# Antibody Fv variants against a putative quinol monooxygenase

The target was a putative quinol monooxygenase from Sphingobium, possibly a single domain of the protein. Its site combined helices, strands and loops, with a hydrophobic patch bordered by charged residues.

Target sequence: MIARHYIIHARQGEEKSVKAGLVELVELARSTPGCRGIDLLHDLDNGCRFFFLETWESVEAHKSAVNPDASALLARLIPLFDGRPEAAYCGKVSTA

Starting Fv: VH: EVQLLESGGGLVQPGGSLRLSCAASGFTYESWLDSWVRQAPGKGLEWVSAIISVFYLSYYADSVKGRFTISRDNSKNTLYLQMNSLRAEDTAVYYCAKSDRYIDYWGQGTLVTVSS VL: DIQMTQSPSSLSASVGDRVTITCRASQSILDFLNWYQQKPGKAPKLLIYAASSLQSGVPSRFSGSGSGTDFTLTISSLQPEDFATYYCQQHFYGLPTTFGQGTKVEIK

Predicted structure:
Amino acid sequence: MIARHYIIHARQGEEKSVKAGLVELVELARSTPGCRGIDLLHDLDNGCRFFFLETWESVEAHKSAVNPDASALLARLIPLFDGRPEAAYCGKVSTA
Amino acid sequence: EVQLLESGGGLVQPGGSLRLSCAASGFTYESWLDSWVRQAPGKGLEWVSAIISVFYLSYYADSVKGRFTISRDNSKNTLYLQMNSLRAEDTAVYYCAKSDRYIDYWGQGTLVTVSS
Amino acid sequence: DIQMTQSPSSLSASVGDRVTITCRASQSILDFLNWYQQKPGKAPKLLIYAASSLQSGVPSRFSGSGSGTDFTLTISSLQPEDFATYYCQQHFYGLPTTFGQGTKVEIK
């Protein structure tokens, strides 16, 4: 099990639209084969910043995932982002 | 300075294959989108494909779905278009483009001719 | 798909004329509208981005206006080097990104 972590900034003035779109994206994408869950977090100190944390069975499952509805929605949201999202593949280091 | 250079065009028979390359230099940042746009002789501009590498997502025009594959080699800063099952209507100049939010940079194009 | 409709498809004009080209999107694209100039045998050259922002190195006789669905490219005083084909593009507001069919500006 691995995480795919995104940091997403909304364009100023588009925060509500990006939030609503990311909520819908969670609903469409969580059932993708190989996806084990998605957490959408909103930065309490920066209203434009969102954290989109996906859990996947493997890196290969994420890279090869197919979900046309989620991909189509994401394409419509990208223009509303402020800059390129930051992203990483993460492995669990510690569990408390 | 930013430069994009396409290569791999040429004359090919219907049903054949070609692989186009787009080498990028002079970029100090990773682009949002890498894309291919084509222009048939005497015609307008037609989008072919784009890749959004941060999401590992590729998008295709309906006219090329299943026949063309876009890919990127980040270590070489090179964009590719694998074109299979080529048809006469695929004859065009193929441009690569690397895009920020609003601004893109275009290569000078490579000609693909599909003819018997 | 977001359709982009340019008008006119072609026009004839004289040096010094004011030229106006319009572009209409089938749905709102905010300000995600680029204008390009293309001469025969050359790659498209970006003129205007974000509907109204002039690209570096482009003469000030070029201007863009509009937002939402209706956009205009204006050449205030046409020069000999401006005879070309002009394209609008909804610049990745939606995928596929789409271009207008082009407007050919010819010498009268």
């Amino acid at each position: 099990m691995i995480a795919r972590h995104y940091i997403i900034h909304a364009r100023q003035g588009e925060e509500k639209s990006v939030k609503a779109g990311l909520v819908e994206l969670v609903e469409l994408a969580r059932s993708t084969p190989g996806c084990r869950g998605i957490d959408l977090l909103h930065d309490l100190d920066n209203g434009c910043r969102f954290f989109f944390l996906e859990t996947w069975e493997s890196v290969e499952a994420h890279k090869s995932a197919v979900n046309p509805d989620a991909s189509a929605l994401l394409a419509r949201l990208i223009p509303l982002f402020d800059g390129r999202p930051e992203a990483a593949y993460c492995g669990k280091v510690s569990t408390a | 300075e930013v430069q994009l250079l396409e290569s791999g065009g040429g004359l090919v028979q219907p049903g054949g294959s070609l692989r186009l390359s787009c080498a990028a230099s002079g970029f100090t940042y990773e682009s949002w989108l890498d894309s291919w746009v084509r222009q048939a002789p005497g015609k307008g501009l037609e989008w072919v494909s784009a890749i959004i590498s941060v999401f590992y997502l590729s998008y295709y025009a309906d006219s090329v779905k299943g026949r063309f594959t876009i890919s990127r080699d980040n270590s070489k800063n090179t964009l590719y278009l694998q074109m299979n099952s080529l048809r006469a209507e695929d004859t065009a100049v193929y441009y690569c483009a690397k895009s920020d939010r609003y601004i893109d940079y275009w290569g000078q194009g490579t000609l693909v001719t599909v003819s018997s | 798909d977001i359709q982009m409709t340019q008008s006119p498809s072609s026009l004839s004009a004289s040096v010094g004329d004011r030229v106006t080209i319009t572009c209409r999107a089938s749905q709102s694209i905010l300000d995600f509208l680029n204008w390009y100039q293309q001469k025969p045998g050359k790659a498209p050259k970006l003129l205007i981005y974000a509907a109204s922002s002039l690209q570096s190195g482009v003469p000030s006789r070029f201007s863009g206006s509009g937002s939402g669905t209706d956009f205009t490219l204006t050449i205030s005083s046409l020069q000999p080097e401006d005879f070309a084909t002009y394209y609008c593009q909804q610049h990745f507001y939606g995928l596929p990104t789409t271009f207008g069919q082009g407007t050919k500006v010819e010498i009268k």

Heavy chain (HC) and light chain (LC) positions were numbered sequentially, and residues without either prefix belong to the target. All structures and effects were computed, and none was confirmed by experiment. Each variant was compared with its parent, the best design at that point.

## CDR-H1 and CDR-L1

HC W32V/LC L30K replaced a tryptophan that lay against Ile78, Phe81, Gly83, Arg84 and Pro85, and a leucine that grazed Arg11, Glu14 and Leu80. Against the parent, predicted binding was far weaker. The variant could not be placed reliably on the target. Loss of the broad indole surface was a plausible cause, though the replacements were not separated.

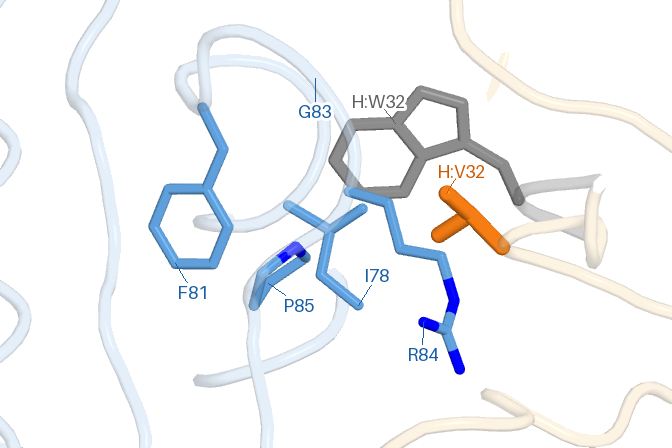
HC W32V near Ile78, Phe81, Arg84 and Pro85, with the old side chain gray, the new one orange and target residues blue. Here and below, any dashes link polar atoms that lie close in one sampled model; the text goes by what most predictions agree on, which may be fewer bonds.

## CDR-H2 and neighboring loops

In HC L57V/R101K, the original leucine rested on Ser71 and Leu74, and the arginine sat near the like-charged Arg11. This pair was predicted to bind more tightly and became the parent. HC Val57 made only light contact, while HC Lys101 stayed near Arg11 but formed a salt bridge with Asp82. HC Phe55 also reached Phe81. The charge pairing may have helped, but neither replacement was tested alone.

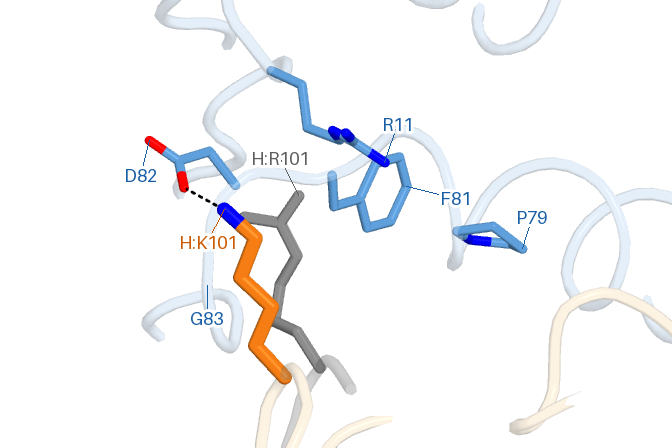
HC R101K near Arg11, Phe81 and Asp82.

HC V54E/Y56W altered a valine that touched Arg84 and hydrogen-bonded through its backbone to Arg4, and a tyrosine set against His62, Lys63 and Tyr89. With both, the binder appeared in the model to bind far less tightly. HC Glu54 traded the backbone bond for a salt bridge to Arg4, and HC Trp56 only skimmed His62 and Lys63. The new ion pair apparently could not offset the poorer fit.

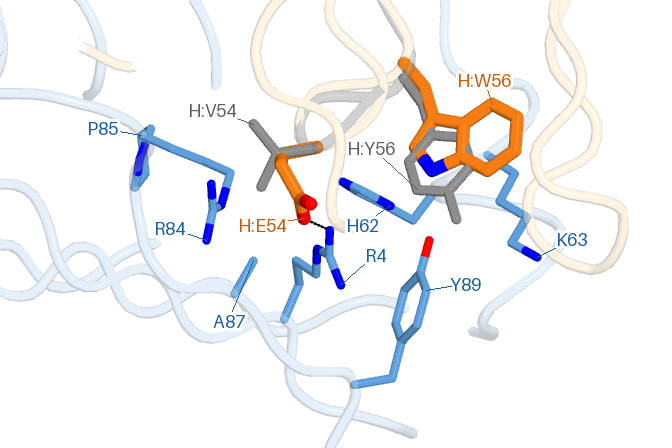
HC V54E/Y56W near Arg4, His62, Lys63, Arg84 and Tyr89.

HC Y59W replaced a tyrosine that contacted Ser71 and Ala75 and hydrogen-bonded to the Ser71 backbone. Computed binding was weaker than the parent's. Tryptophan kept only the Ala75 contact, suggesting that the tyrosine hydroxyl anchored the loop to this helix.

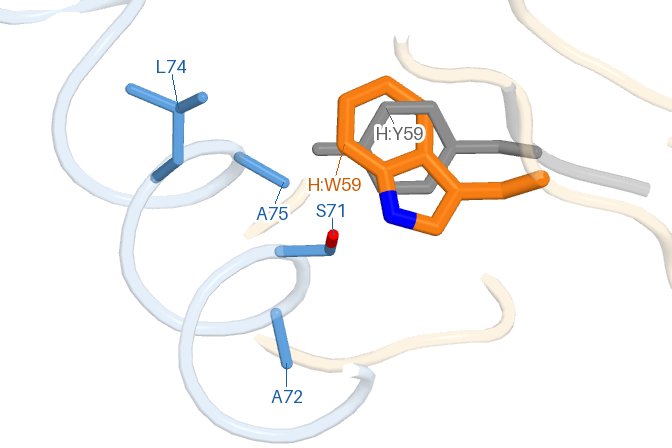
HC Y59W near Ser71, Leu74 and Ala75.

HC Y56H put a smaller ring at the position facing His62, Lys63 and Tyr89. The variant was expected to bind much like the parent, which was retained. Histidine still met His62 and Lys63 and hydrogen-bonded to Tyr89, so a compact polar ring seemed sufficient here.

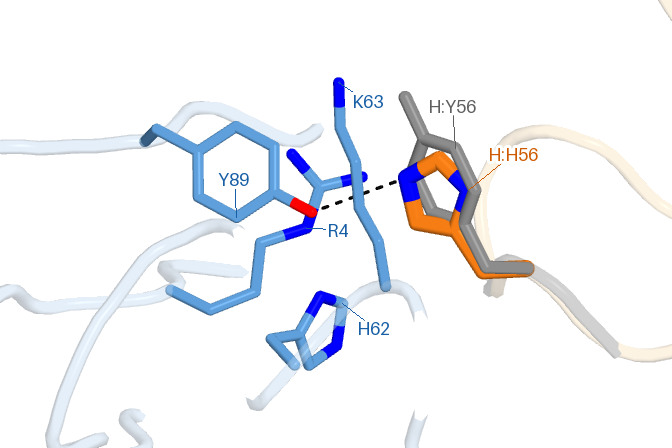
HC Y56H near His62, Lys63 and Tyr89.

HC F55E/Y59H changed a phenylalanine nestled among Tyr6, Leu74, Ile78, Phe81 and Pro85, along with the tyrosine bonded to Ser71. With these replacements, modelled binding was far looser. No dependable binding geometry emerged. Burying a carboxylate among nonpolar residues would be costly, and the Ser71 bond may also have been lost.

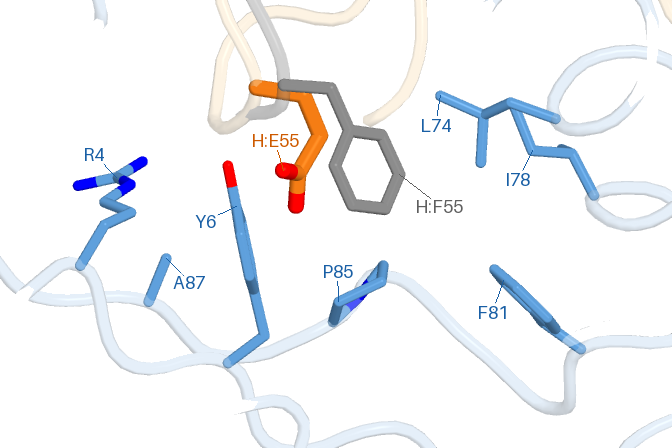
HC F55E, with the variant laid onto the parent's pose, near Tyr6, Leu74, Ile78, Phe81 and Pro85.

HC F55V/V57H replaced the same phenylalanine and the valine brushing Ser71 and Leu74. Relative to the parent, predicted binding was far weaker. The placement on the target was again uncertain. Valine was probably too small for the hydrophobic patch, although the histidine may have contributed.

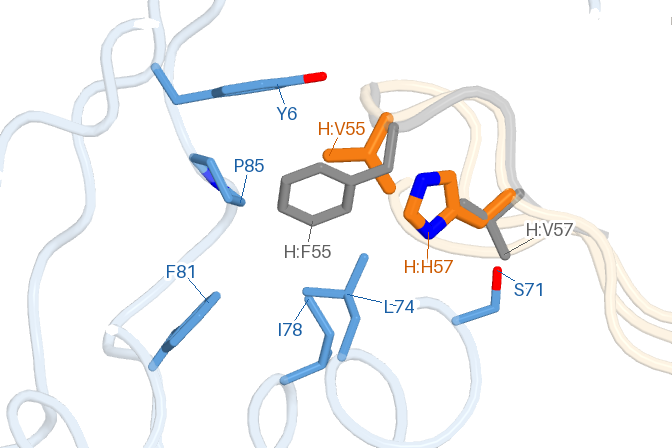
HC F55V/V57H near Tyr6, Ser71, Leu74, Ile78 and Phe81.

## Around Arg84 and Pro79

HC L33I/S53E changed two residues that had no persistent target contact. The variant was predicted to bind more tightly and became the parent. HC Glu53 formed a salt bridge with Arg84, while HC Ile33 remained out of contact. HC Val57 settled against Leu74, but the HC Ser31 backbone bond to Arg84 and the HC Trp32 contact with Phe81 were lost. Either charge pairing or a shift in loop shape could have produced the gain.

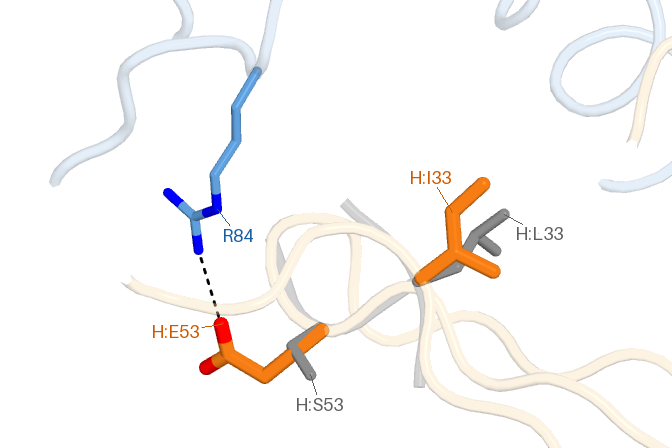
HC L33I/S53E near Arg84.

HC Y59K/LC F92I replaced the tyrosine at Ser71 and Ala75 and a phenylalanine just reaching Pro79. With this pair, the modelled binder appeared to hold the target far less tightly. HC Lys59 only grazed Ala72, and LC Ile92 kept the faint Pro79 contact. Contacts from HC Val54 to Pro85, HC Tyr56 to Tyr89 and LC Tyr93 to Pro79 disappeared. Losing the tyrosine's ring and hydrogen bond was the likelier cause.

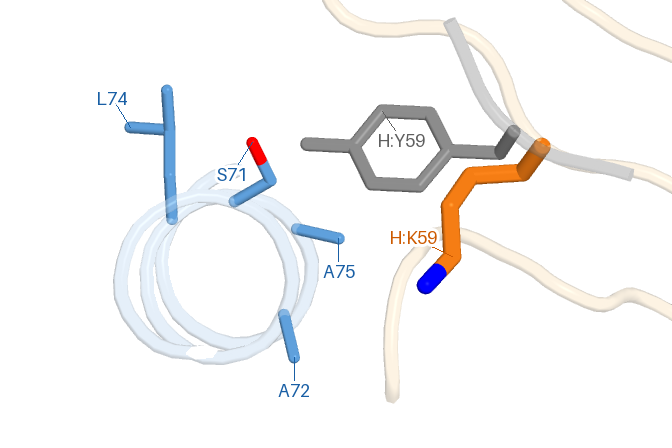
HC Y59K near Ser71, Ala72 and Ala75.

HC W32A/LC Y93I removed the tryptophan spanning Ile78, Gly83, Arg84 and Pro85, and a tyrosine resting on Pro79. Computed binding was far weaker than the parent's. HC Ala32 retained only Arg84, and LC Ile93 met Arg76 instead of Pro79. As with valine earlier, a small residue probably could not cover the tryptophan's surface, though both variants carried a second replacement.

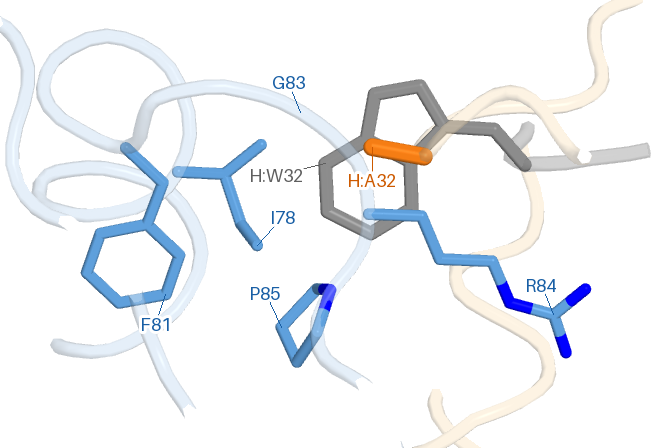
HC W32A near Ile78, Gly83, Arg84 and Pro85.

HC E53Y/LC L30S replaced the glutamate paired with Arg84 and the leucine skimming Arg11 and Glu14. The variant was expected to bind about as well as the parent and was not adopted. Neither new residue held a target contact, although HC Trp32 regained Phe81 and HC Lys101 reached Gly83. The salt bridge therefore seemed dispensable, or its loss was compensated.

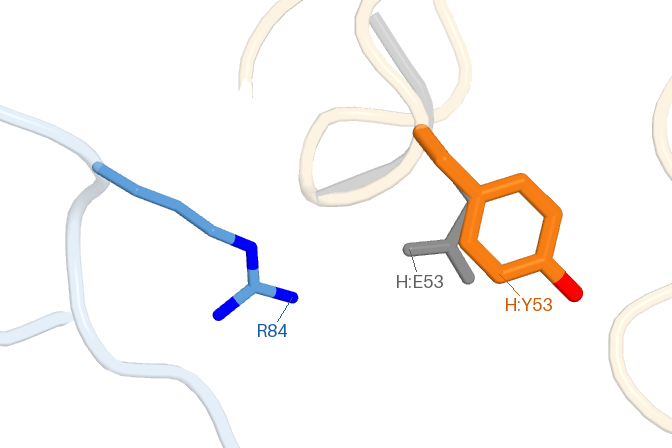
HC E53Y near Arg84.

## The interface periphery

LC L30R alone replaced the leucine at the edge of Arg11 and Glu14. With it, the binder was predicted to bind more tightly, and this variant became the parent. LC Arg30 formed a salt bridge with Glu14, probably because its long, charged side chain suited a carboxylate that leucine could not pair with. HC Tyr29 also gained Arg84. The improvement came despite loss of the HC Glu53 salt bridge and the contacts of HC Val54 with Arg84 and LC Tyr93 with Pro79. The earlier lysine here had accompanied HC W32V, so its own effect remained unknown.

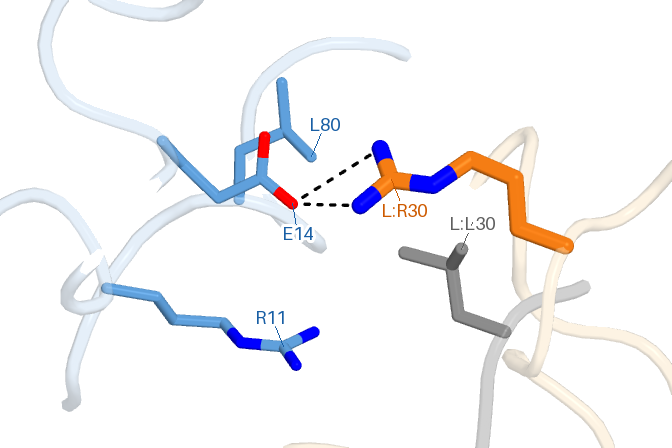
LC L30R near Arg11, Glu14 and Leu80.

LC F92A truncated a phenylalanine that lightly touched Arg76 and Pro79. Predicted binding was about equivalent, and the parent was kept. Alanine still grazed Pro79, suggesting that the ring had added little.

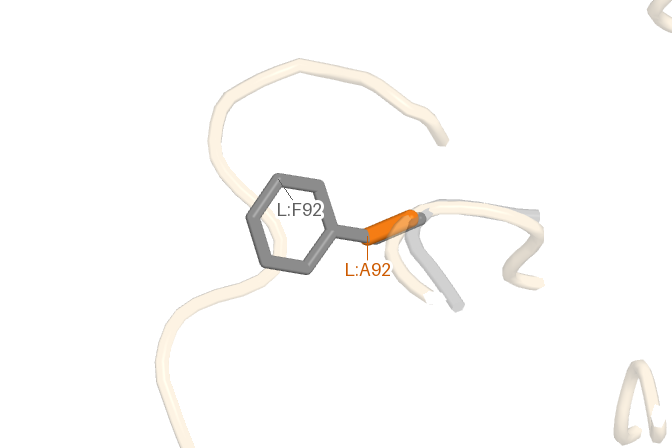
LC F92A, with no target residue close enough to be drawn.

HC Y102N changed a CDR-H3 tyrosine with no lasting target contact. This variant was computed to bind more loosely. Asparagine made no contact either. HC Tyr29 lost Arg84, but HC Glu30 and HC Glu53 gained salt bridges to it, and HC Ile52 met Ile78. These contacts did not readily explain the decline.

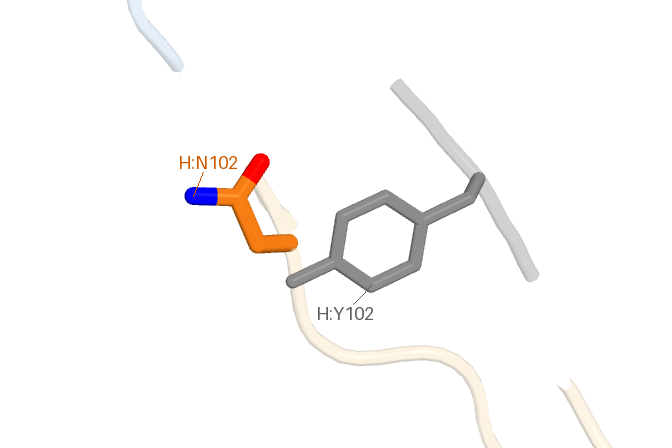
HC Y102N, with the parent laid onto the new pose and no target residue close enough to be drawn.

## The hydrophobic patch and adjoining helix

HC F55V alone replaced the ring surrounded by Tyr6, Leu74, Ile78, Phe81 and Pro85. With it, the binder appeared in the model to bind far less tightly. Valine reached only Tyr6 and Leu74. Although HC Trp32 and HC Ile52 picked up Phe81 and Ile78, the patch was probably left underfilled.

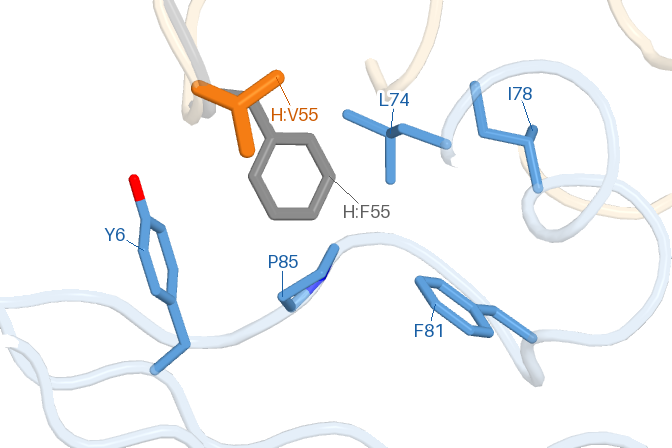
HC F55V near Tyr6, Leu74, Ile78, Phe81 and Pro85.

HC F55W/LC G94S enlarged that ring and replaced a glycine lying just within reach of Ala75 and Pro79. Against the parent, predicted binding was far weaker. HC Trp55 kept the phenylalanine's contacts except Ile78, and LC Ser94 held none. The indole may have fitted poorly, or serine may have disturbed a loop conformation that needed glycine.

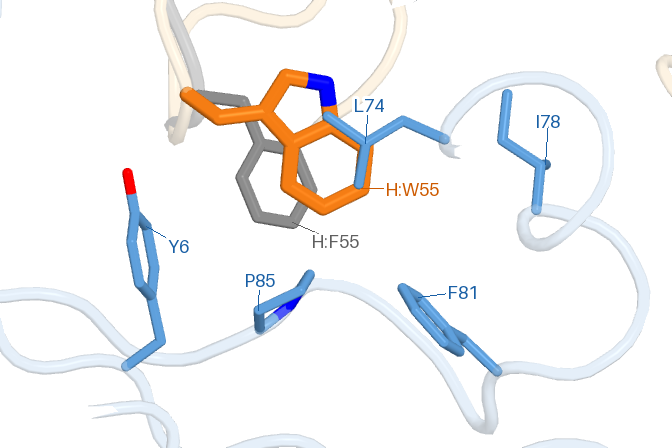
HC F55W near Tyr6, Leu74, Ile78, Phe81 and Pro85.

HC Y59K/LC F92Y replaced the tyrosine bonded to Ser71 and the phenylalanine brushing Arg76 and Pro79. The variant was expected to bind far more loosely. HC Lys59 had no stable contact, HC Tyr56 again lost Tyr89, and LC Tyr92 behaved like phenylalanine. Since LC position 92 had tolerated alanine, the lysine was the more probable cause.

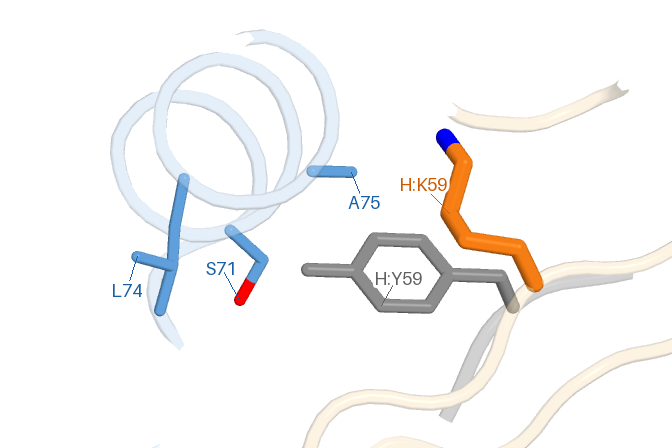
HC Y59K near Ser71, Leu74 and Ala75.

## The resulting interface

The best design carried HC L33I/S53E/L57V/R101K and LC L30R. It was predicted to bind far more strongly than the starting Fv, with a confidently modelled interface.

Final Fv: VH: EVQLLESGGGLVQPGGSLRLSCAASGFTYESWIDSWVRQAPGKGLEWVSAIIEVFYVSYYADSVKGRFTISRDNSKNTLYLQMNSLRAEDTAVYYCAKSDKYIDYWGQGTLVTVSS VL: DIQMTQSPSSLSASVGDRVTITCRASQSIRDFLNWYQQKPGKAPKLLIYAASSLQSGVPSRFSGSGSGTDFTLTISSLQPEDFATYYCQQHFYGLPTTFGQGTKVEIK

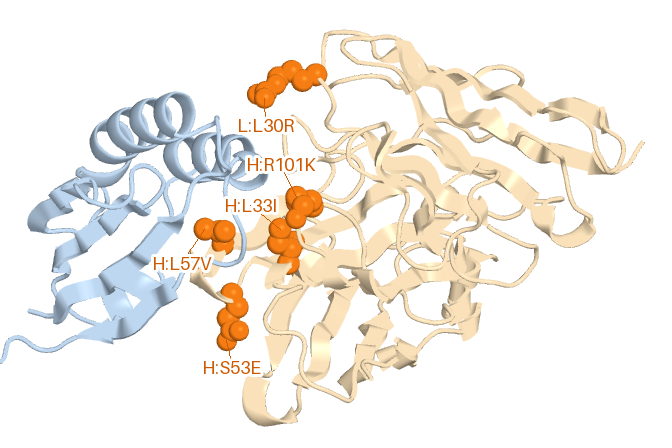
The final complex, with the target pale blue, the binder pale orange and side chains that differ from the start as orange spheres.

The predictions favored an aromatic core: phenylalanine at HC 55 in the patch around Leu74 and Ile78, tryptophan at HC 32 across Ile78 and Gly83 to Pro85, and tyrosine at HC 59 bonded to the Ser71 backbone. The support was most direct for HC 55 and HC 59, where single replacements weakened predicted binding. HC 56 accepted tyrosine or histidine, HC Val54 supplied a backbone bond to Arg4, and LC Phe32 covered Arg11, Pro79 and Leu80. At the rim, the predictions favored arginine at LC 30 opposite Glu14, whereas LC 92 needed no ring and salt bridges to Arg84 were no dependable guide. They argued against shrinking, charging or otherwise replacing the core aromatics, giving up close packing for an ion pair, and assuming that a residue without target contact, such as HC Tyr102, is free to change.